User: The target is a BadM/Rrf2 family transcriptional regulator from Actinomycetes.

Target sequence: MRLSARTDYALRAVSELAAAPPGPVPAERIAAAQQIPRRFLDNILLQLRRAGLIHSMRGPEGGYWLARPAEEITLADVIGVIEGRPEFQEHGGYPGAAGPLAAVWAALREHEERLLAETTFAQIVAGR

Starting binder: PSDEEEDAEFRELMRKYEKIKRKLEEALRNGGDPEDIEDYELLYEYYRYNVEQFLRRRRRRRQ

Here is the predicted structure of the unmutated complex.
């Protein structure tokens, strides 16, 4: 399974927010801690905020924080916001003796989807 | 973490919670910027939740 760099950075940013002590986390701190180029991070944070996964506050004591407890935010939530997964492209079936390959790929896809939907950022930052 | 580290974490959390509470109250009293008020409310609720979770976890550990 492949993650775009943008999706990888988003997952790192949310992981950092989930691991931080309670309170607003400045973008500079997220970028430094997770080695995310600022040009990508600023845009990612805006996208996550517009999707309701994080909140922000301006000013010298401002920054970002999770909109819900880390136990309620999944990998799938963040990936869905960044990748915009409205649908899966289904390729045609396989001819003849290769027909069963389609079932294998469907099973793998289902397992991946389940794992991403069940894995929370609380689990990630607890070291799972 | 040790009891001393836990107590220090809680004092810091409470300090932040009380600070945003005062900031929100002042903005409401003085008619502050509606966008700032909304942000303050969200942060106030965030800290309140964290305080409640901290107390719940501490009660269980010291039972």
């Amino acid at each position: 399974m492949r993650l775009s760099a943008r999706t990888d950075y988003a997952l790192r940013a949310v992981s950092e927010l989930a691991a931080a002590p309670p309170g607003p986390v400045p973008a500079e701190r997220i970028a430094a801690a997770q080695q995310i180029p600022r040009r990508f991070l600023d845009n990612i944070l805006l996208q996550l905020r517009r999707a309701g996964l994080i909140h922000s506050m301006r000013g010298p004591e401002g920054g970002y924080w999770l909109a819900r407890p880390a136990e309620e935010i999944t990998l799938a939530d963040v990936i869905g916001v960044i990748e915009g997964r409205p649908e899966f492209q289904e390729h045609g079936g396989y001819p003849g003796a290769a027909g069963p390959l389609a079932a294998v790929w469907a099973a793998l896809r289902e397992h991946e989807e389940r794992l991403l939907a069940e894995t929370t950022f609380a689990q990630i930052v607890a070291g799972r | 973490p040790s009891d001393e580290e836990e107590d220090a974490e809680f004092r810091e959390l409470m300090r932040k919670y009380e600070k945003i509470k005062r900031k929100l109250e002042e903005a409401l009293r003085n008619g502050g910027d509606p966008e700032d008020i909304e942000d303050y409310e969200l942060l106030y609720e965030y800290y309140r939740y964290n305080v409640e979770q901290f107390l719940r976890r501490r009660r269980r550990r010291r039972q």

Advisor: Every structure and outcome here is a computed prediction, with no binding measurements behind it.

User: Should the D36R, L43I variant bind worse than the starting design?

Advisor: Yes, far worse, by prediction. In the starting binder, Asp36 forms a salt bridge with target Arg58, and Leu43 rests against target Pro24, Met57 and Trp65. The variant has no reliable placement. Arg36 could repel Arg58, but the two changes cannot be separated here.

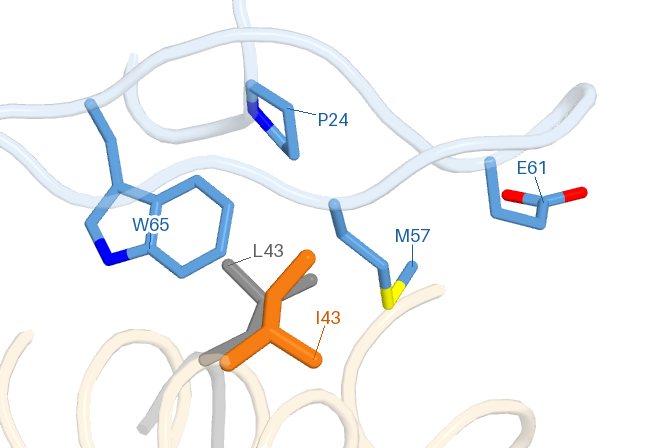
L43I near target Pro24, Met57, Glu61 and Trp65, with the old side chain gray, the new one orange and target residues blue. Dashes in these pictures mark polar contacts in a single prediction; the description keeps to bonds found in a majority of the models.

User: Is N50T tighter or looser than the current lead, our starting design?

Advisor: Neither; predicted affinity is about the same. Threonine touches target Pro22 as Asn50 does, so the amide seems dispensable.

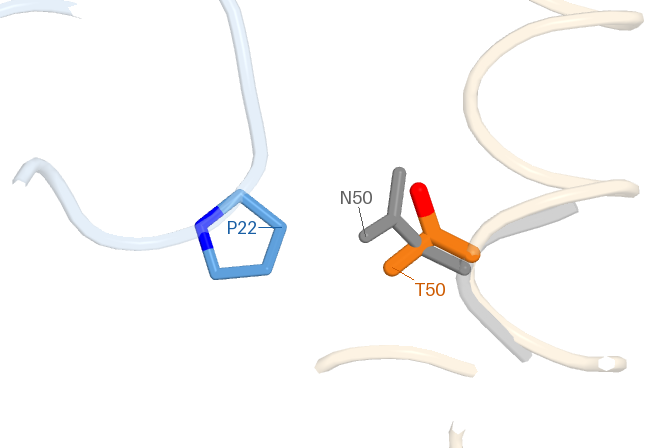
N50T beside target Pro22.

User: I need something at least as good as the current lead. Does D36Y with D39W clear that bar?

Advisor: No, it is predicted to fall far short. Asp36 pairs with target Arg58 and Asp39 lies against target Met57; with both replaced, the model finds no dependable binding position. Lost charge or added bulk could be responsible.

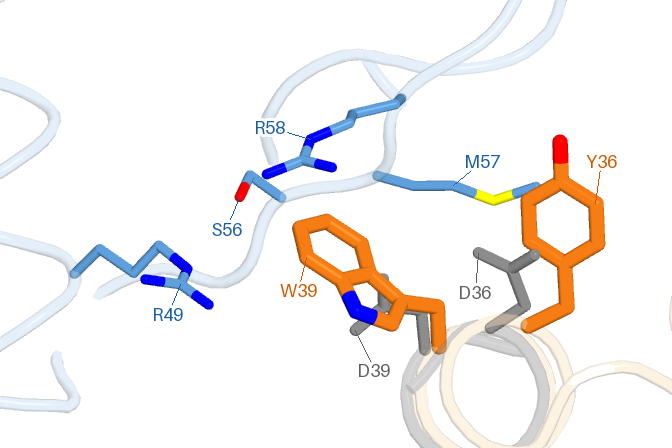
D36Y and D39W near target Arg49, Ser56, Met57 and Arg58.

User: Evaluate L42F with Y46D: better, worse or equivalent?

Advisor: A much worse binder, as modelled. Leu42 ordinarily touches target His55, while Tyr46 covers target Pro22, Gly23 and Trp65 and hydrogen-bonds to the Gly23 backbone. The variant's placement is uncertain. A short, charged aspartate may suit that largely nonpolar patch poorly, though Phe42 could also contribute.

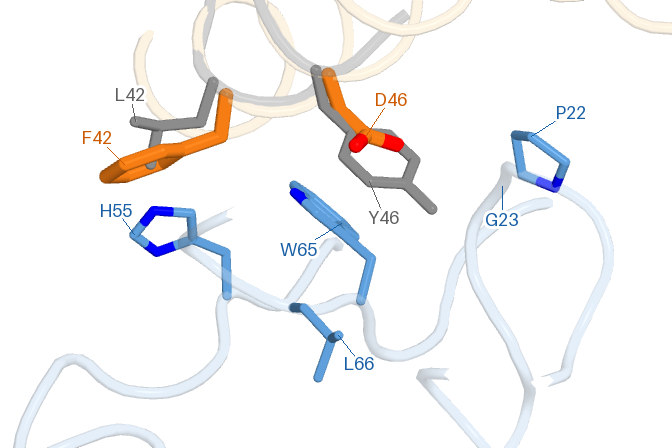
L42F and Y46D, overlaid on the earlier pose, near target Pro22, Gly23, His55 and Trp65.

User: Thinking about L43F with Y47V. Worth it?

Advisor: Not for binding; little difference is expected. Val47 gives up the contacts Tyr47 makes with target Pro22 and Gly23. Phe43 keeps the leucine's partners and also reaches Gly23, while binder Asp39 gains a salt bridge with target Arg49. These gains may offset the loss.

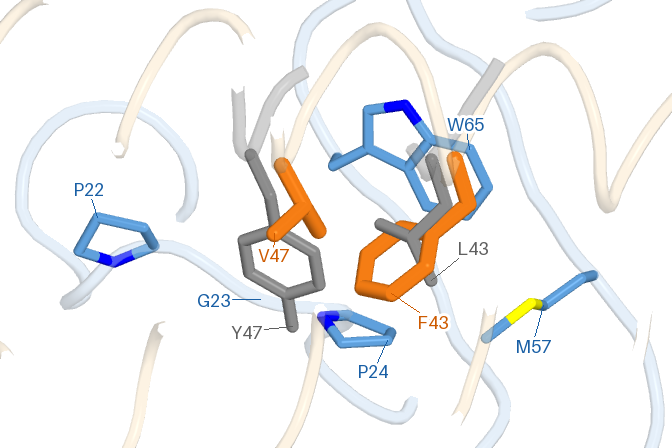
L43F and Y47V near target Pro22, Gly23, Pro24, Met57 and Trp65.

User: Does L43M reduce affinity?

Advisor: Yes, predicted affinity drops sharply. Methionine touches the same target residues as leucine, Pro24, Met57 and Trp65, so the contacts don't explain the drop.

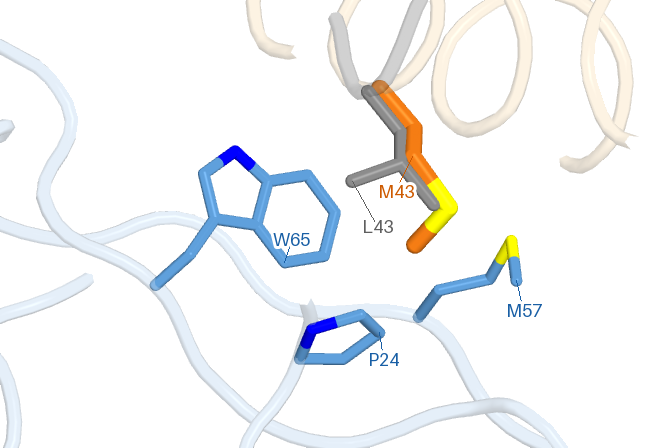
L43M among target Pro24, Met57 and Trp65.

User: Should L43I alone bind worse than the current lead?

Advisor: Yes, it should bind far worse. Leucine's contacts with target Pro24, Met57 and Trp65 give way to an uncertain pose. Isoleucine is equally large but branches nearer the backbone, which suggests shape matters here. This change could by itself account for the first variant's result.

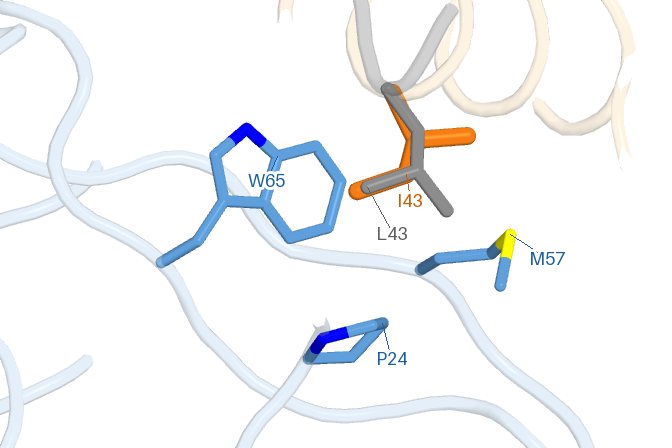
L43I beside target Pro24, Met57 and Trp65.

User: Is Y47H tighter or looser?

Advisor: Much looser, in the prediction. Tyr47 lies over target Pro22 and Gly23, and with histidine the binder has no convincing placement. The smaller, more polar ring may cover them poorly. Valine is tolerated here alongside Phe43, but that phenylalanine may be compensating.

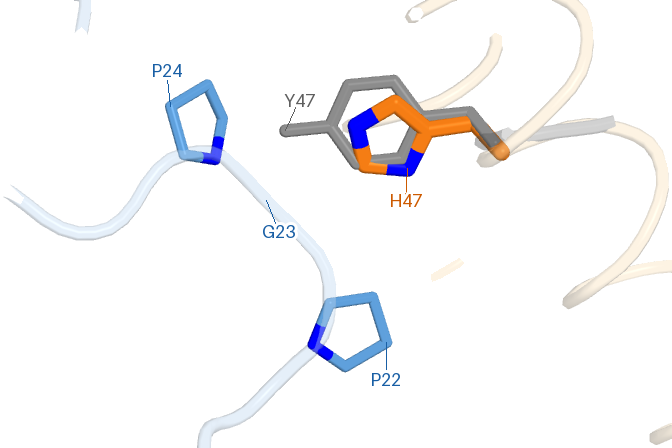
Y47H near target Pro22, Gly23 and Pro24.

User: Is D39V at least as good as the current lead?

Advisor: Yes, it is predicted to roughly match it. Valine keeps the contact with target Met57, although binder Asp33 loses its salt bridge with target Arg58. Position 39 apparently needs no negative charge. The lead stays as it is.

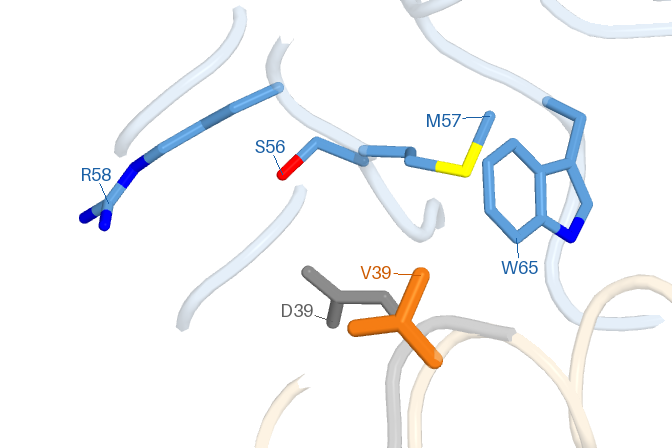
D39V near target Ser56, Met57, Arg58 and Trp65.

User: How does D39E with L43F rate?

Advisor: Far worse, as computed. Asp39 and Leu43 both touch target Met57, and lengthening one while enlarging the other leaves no trustworthy pose. Crowding is plausible, but Phe43 also lacks its earlier companion Val47, so glutamate cannot be singled out.

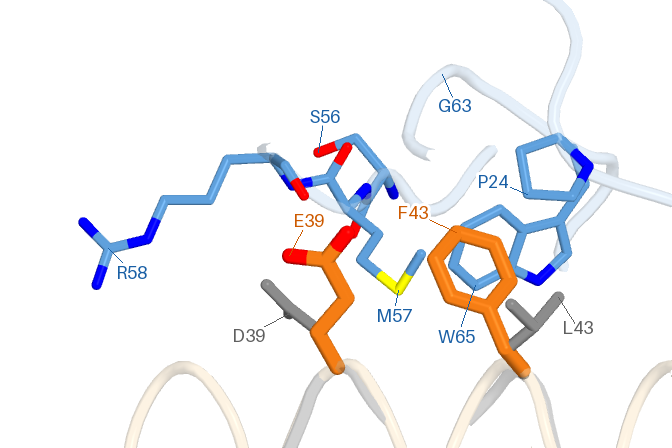
D39E and L43F, overlaid on the earlier pose, near target Pro24, Met57, Arg58 and Trp65.

User: Is Y46R worth making?

Advisor: Not for affinity, which is expected to stay about level. Arginine keeps the contact with target Trp65, leaves Pro22 and Gly23, and hydrogen-bonds to the backbone of target Leu66 instead. One backbone bond seems to substitute for the other.

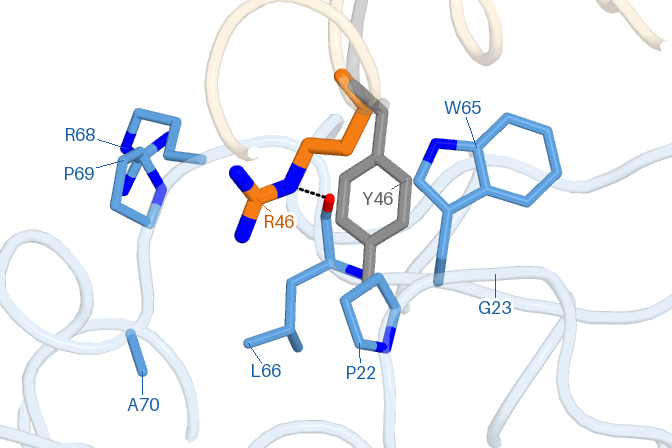
Y46R near target Pro22, Gly23, Trp65 and Leu66.

User: Does Y46H reduce affinity?

Advisor: No, it raises predicted affinity greatly, and this variant becomes the current lead. Histidine still touches target Pro22 and Trp65 and hydrogen-bonds to the Gly23 backbone, though it no longer packs against Gly23. The compact ring may fit more comfortably than tyrosine, but no new contact explains so large a gain.

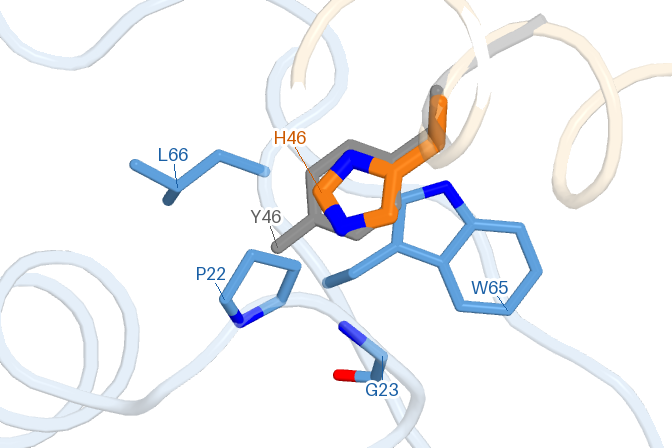
Y46H near target Pro22, Gly23, Trp65 and Leu66.

User: Should adding Y47V and N50V make the current lead bind worse?

Advisor: Yes, a large loss is predicted. Tyr47 and Asn50 both touch target Pro22, and with two valines the model cannot place the binder reliably. This time there is no Phe43 to make up for the missing tyrosine, though either change could matter.

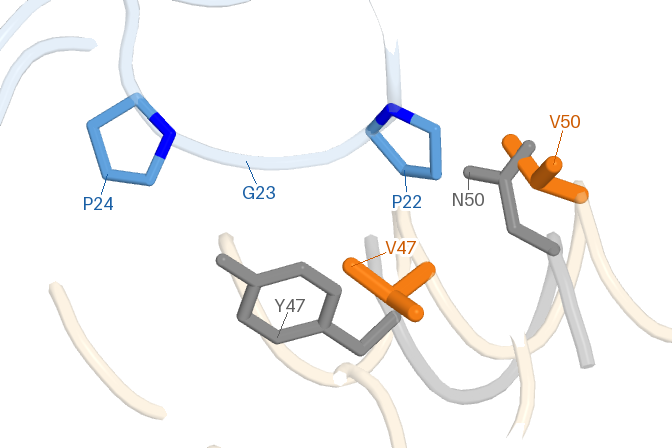
Y47V and N50V near target Pro22, Gly23 and Pro24.

User: Is D36Y alone tighter or looser?

Advisor: Looser, according to the model. The salt bridge with target Arg58 disappears, and tyrosine finds no lasting contact in its place. That points to the value of a negative charge here.

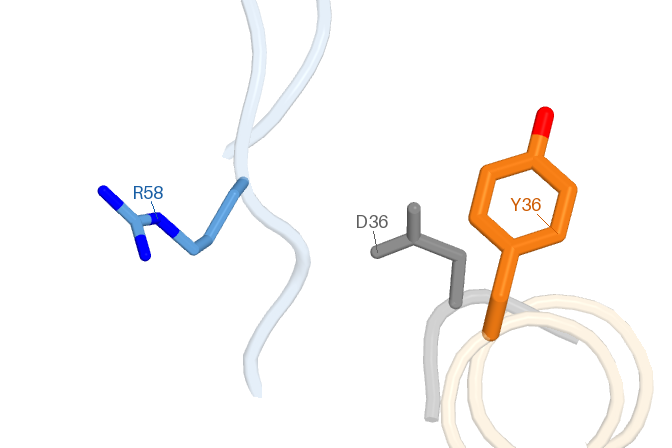
D36Y beside target Arg58.

User: Does D39L at least match the current lead?

Advisor: No, its predicted binding falls well below it. Asp39 sits against target Met57, whereas leucine leaves the pose in doubt. Since valine is tolerated in the starting design, leucine's extra bulk seems a likelier cause than the lost charge.

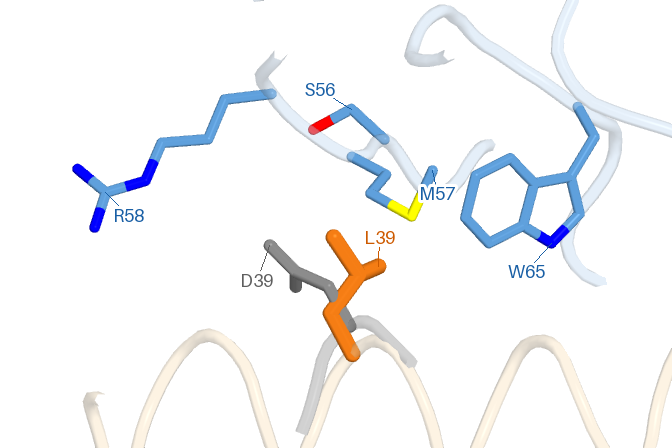
D39L, overlaid on the earlier pose, near target Ser56, Met57, Arg58 and Trp65.

User: Evaluate D39S with N50H.

Advisor: A better binder, by prediction, so both changes join His46 in the current lead. Ser39 keeps the contact with target Met57, and His50 the one with target Pro22. Serine may suit a tight spot, and histidine offers the proline a flat ring, but neither can be credited separately.

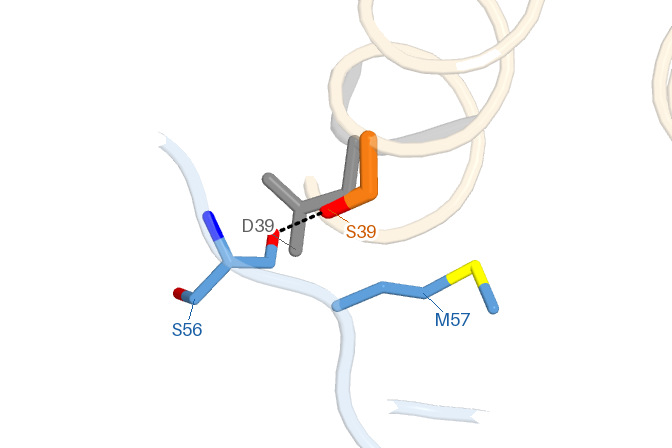
D39S beside target Ser56 and Met57.

User: What about K16M with L43I? Worth it?

Advisor: Probably not; binding is predicted to fall. Lys16 hydrogen-bonds to the backbone of target Pro22, whereas methionine's side chain cannot donate that bond and only grazes the proline. Ile43 keeps target Pro24 and Trp65 and picks up Gly23, but loses Met57. Either loss could contribute.

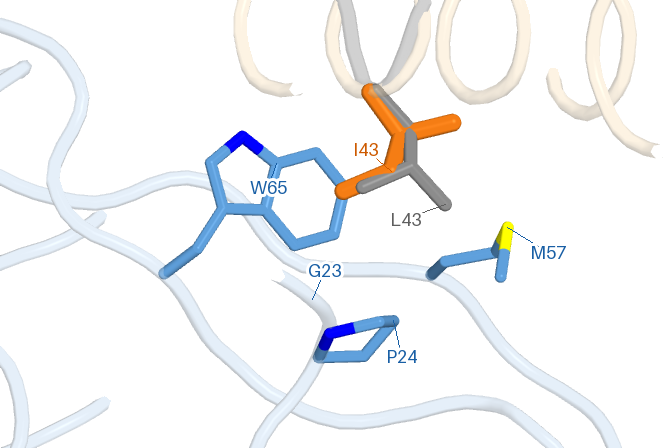
L43I near target Gly23, Pro24, Met57 and Trp65.

User: Which design comes out best, and what does this target want?

Advisor: The best carries D39S, Y46H and N50H, and is predicted to bind far better than the start, with a confidently modelled interface.

Final binder: PSDEEEDAEFRELMRKYEKIKRKLEEALRNGGDPEDIESYELLYEHYRYHVEQFLRRRRRRRQ

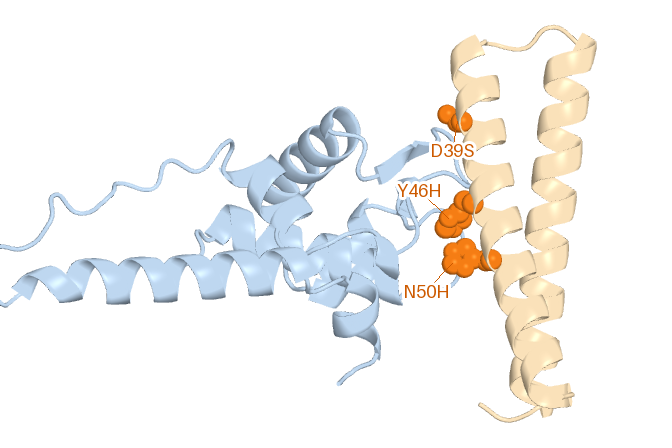
The final complex, with the target pale blue, the binder pale orange and side chains differing from the start as orange spheres.

The predictions favor a binder whose second helix covers the target's Pro22 to Pro24 loop and the strand residues Met57 and Trp65. On that helix, they favor leucine at 43, tyrosine at 47 and, most clearly, histidine at 46, hydrogen-bonded to the target's Gly23 backbone. Position 39 appears to want a small side chain, with serine doing well alongside His50.

Around this core, the favored design pairs Asp33 and Asp36 with target Arg58 and Lys19 with target Glu61, and Lys16 bonds to the target's Pro22 backbone. Leu13, Tyr40, Leu42 and Tyr49 add packing against target Pro22, Met57, His55 and Pro69 respectively, with Tyr49 also hydrogen-bonding to target Glu71, though none of these four is varied alone.

The predictions argue against removing the charge at 36, putting bulky residues at 39, using isoleucine or methionine at 43, or shrinking Tyr47 without compensating nearby.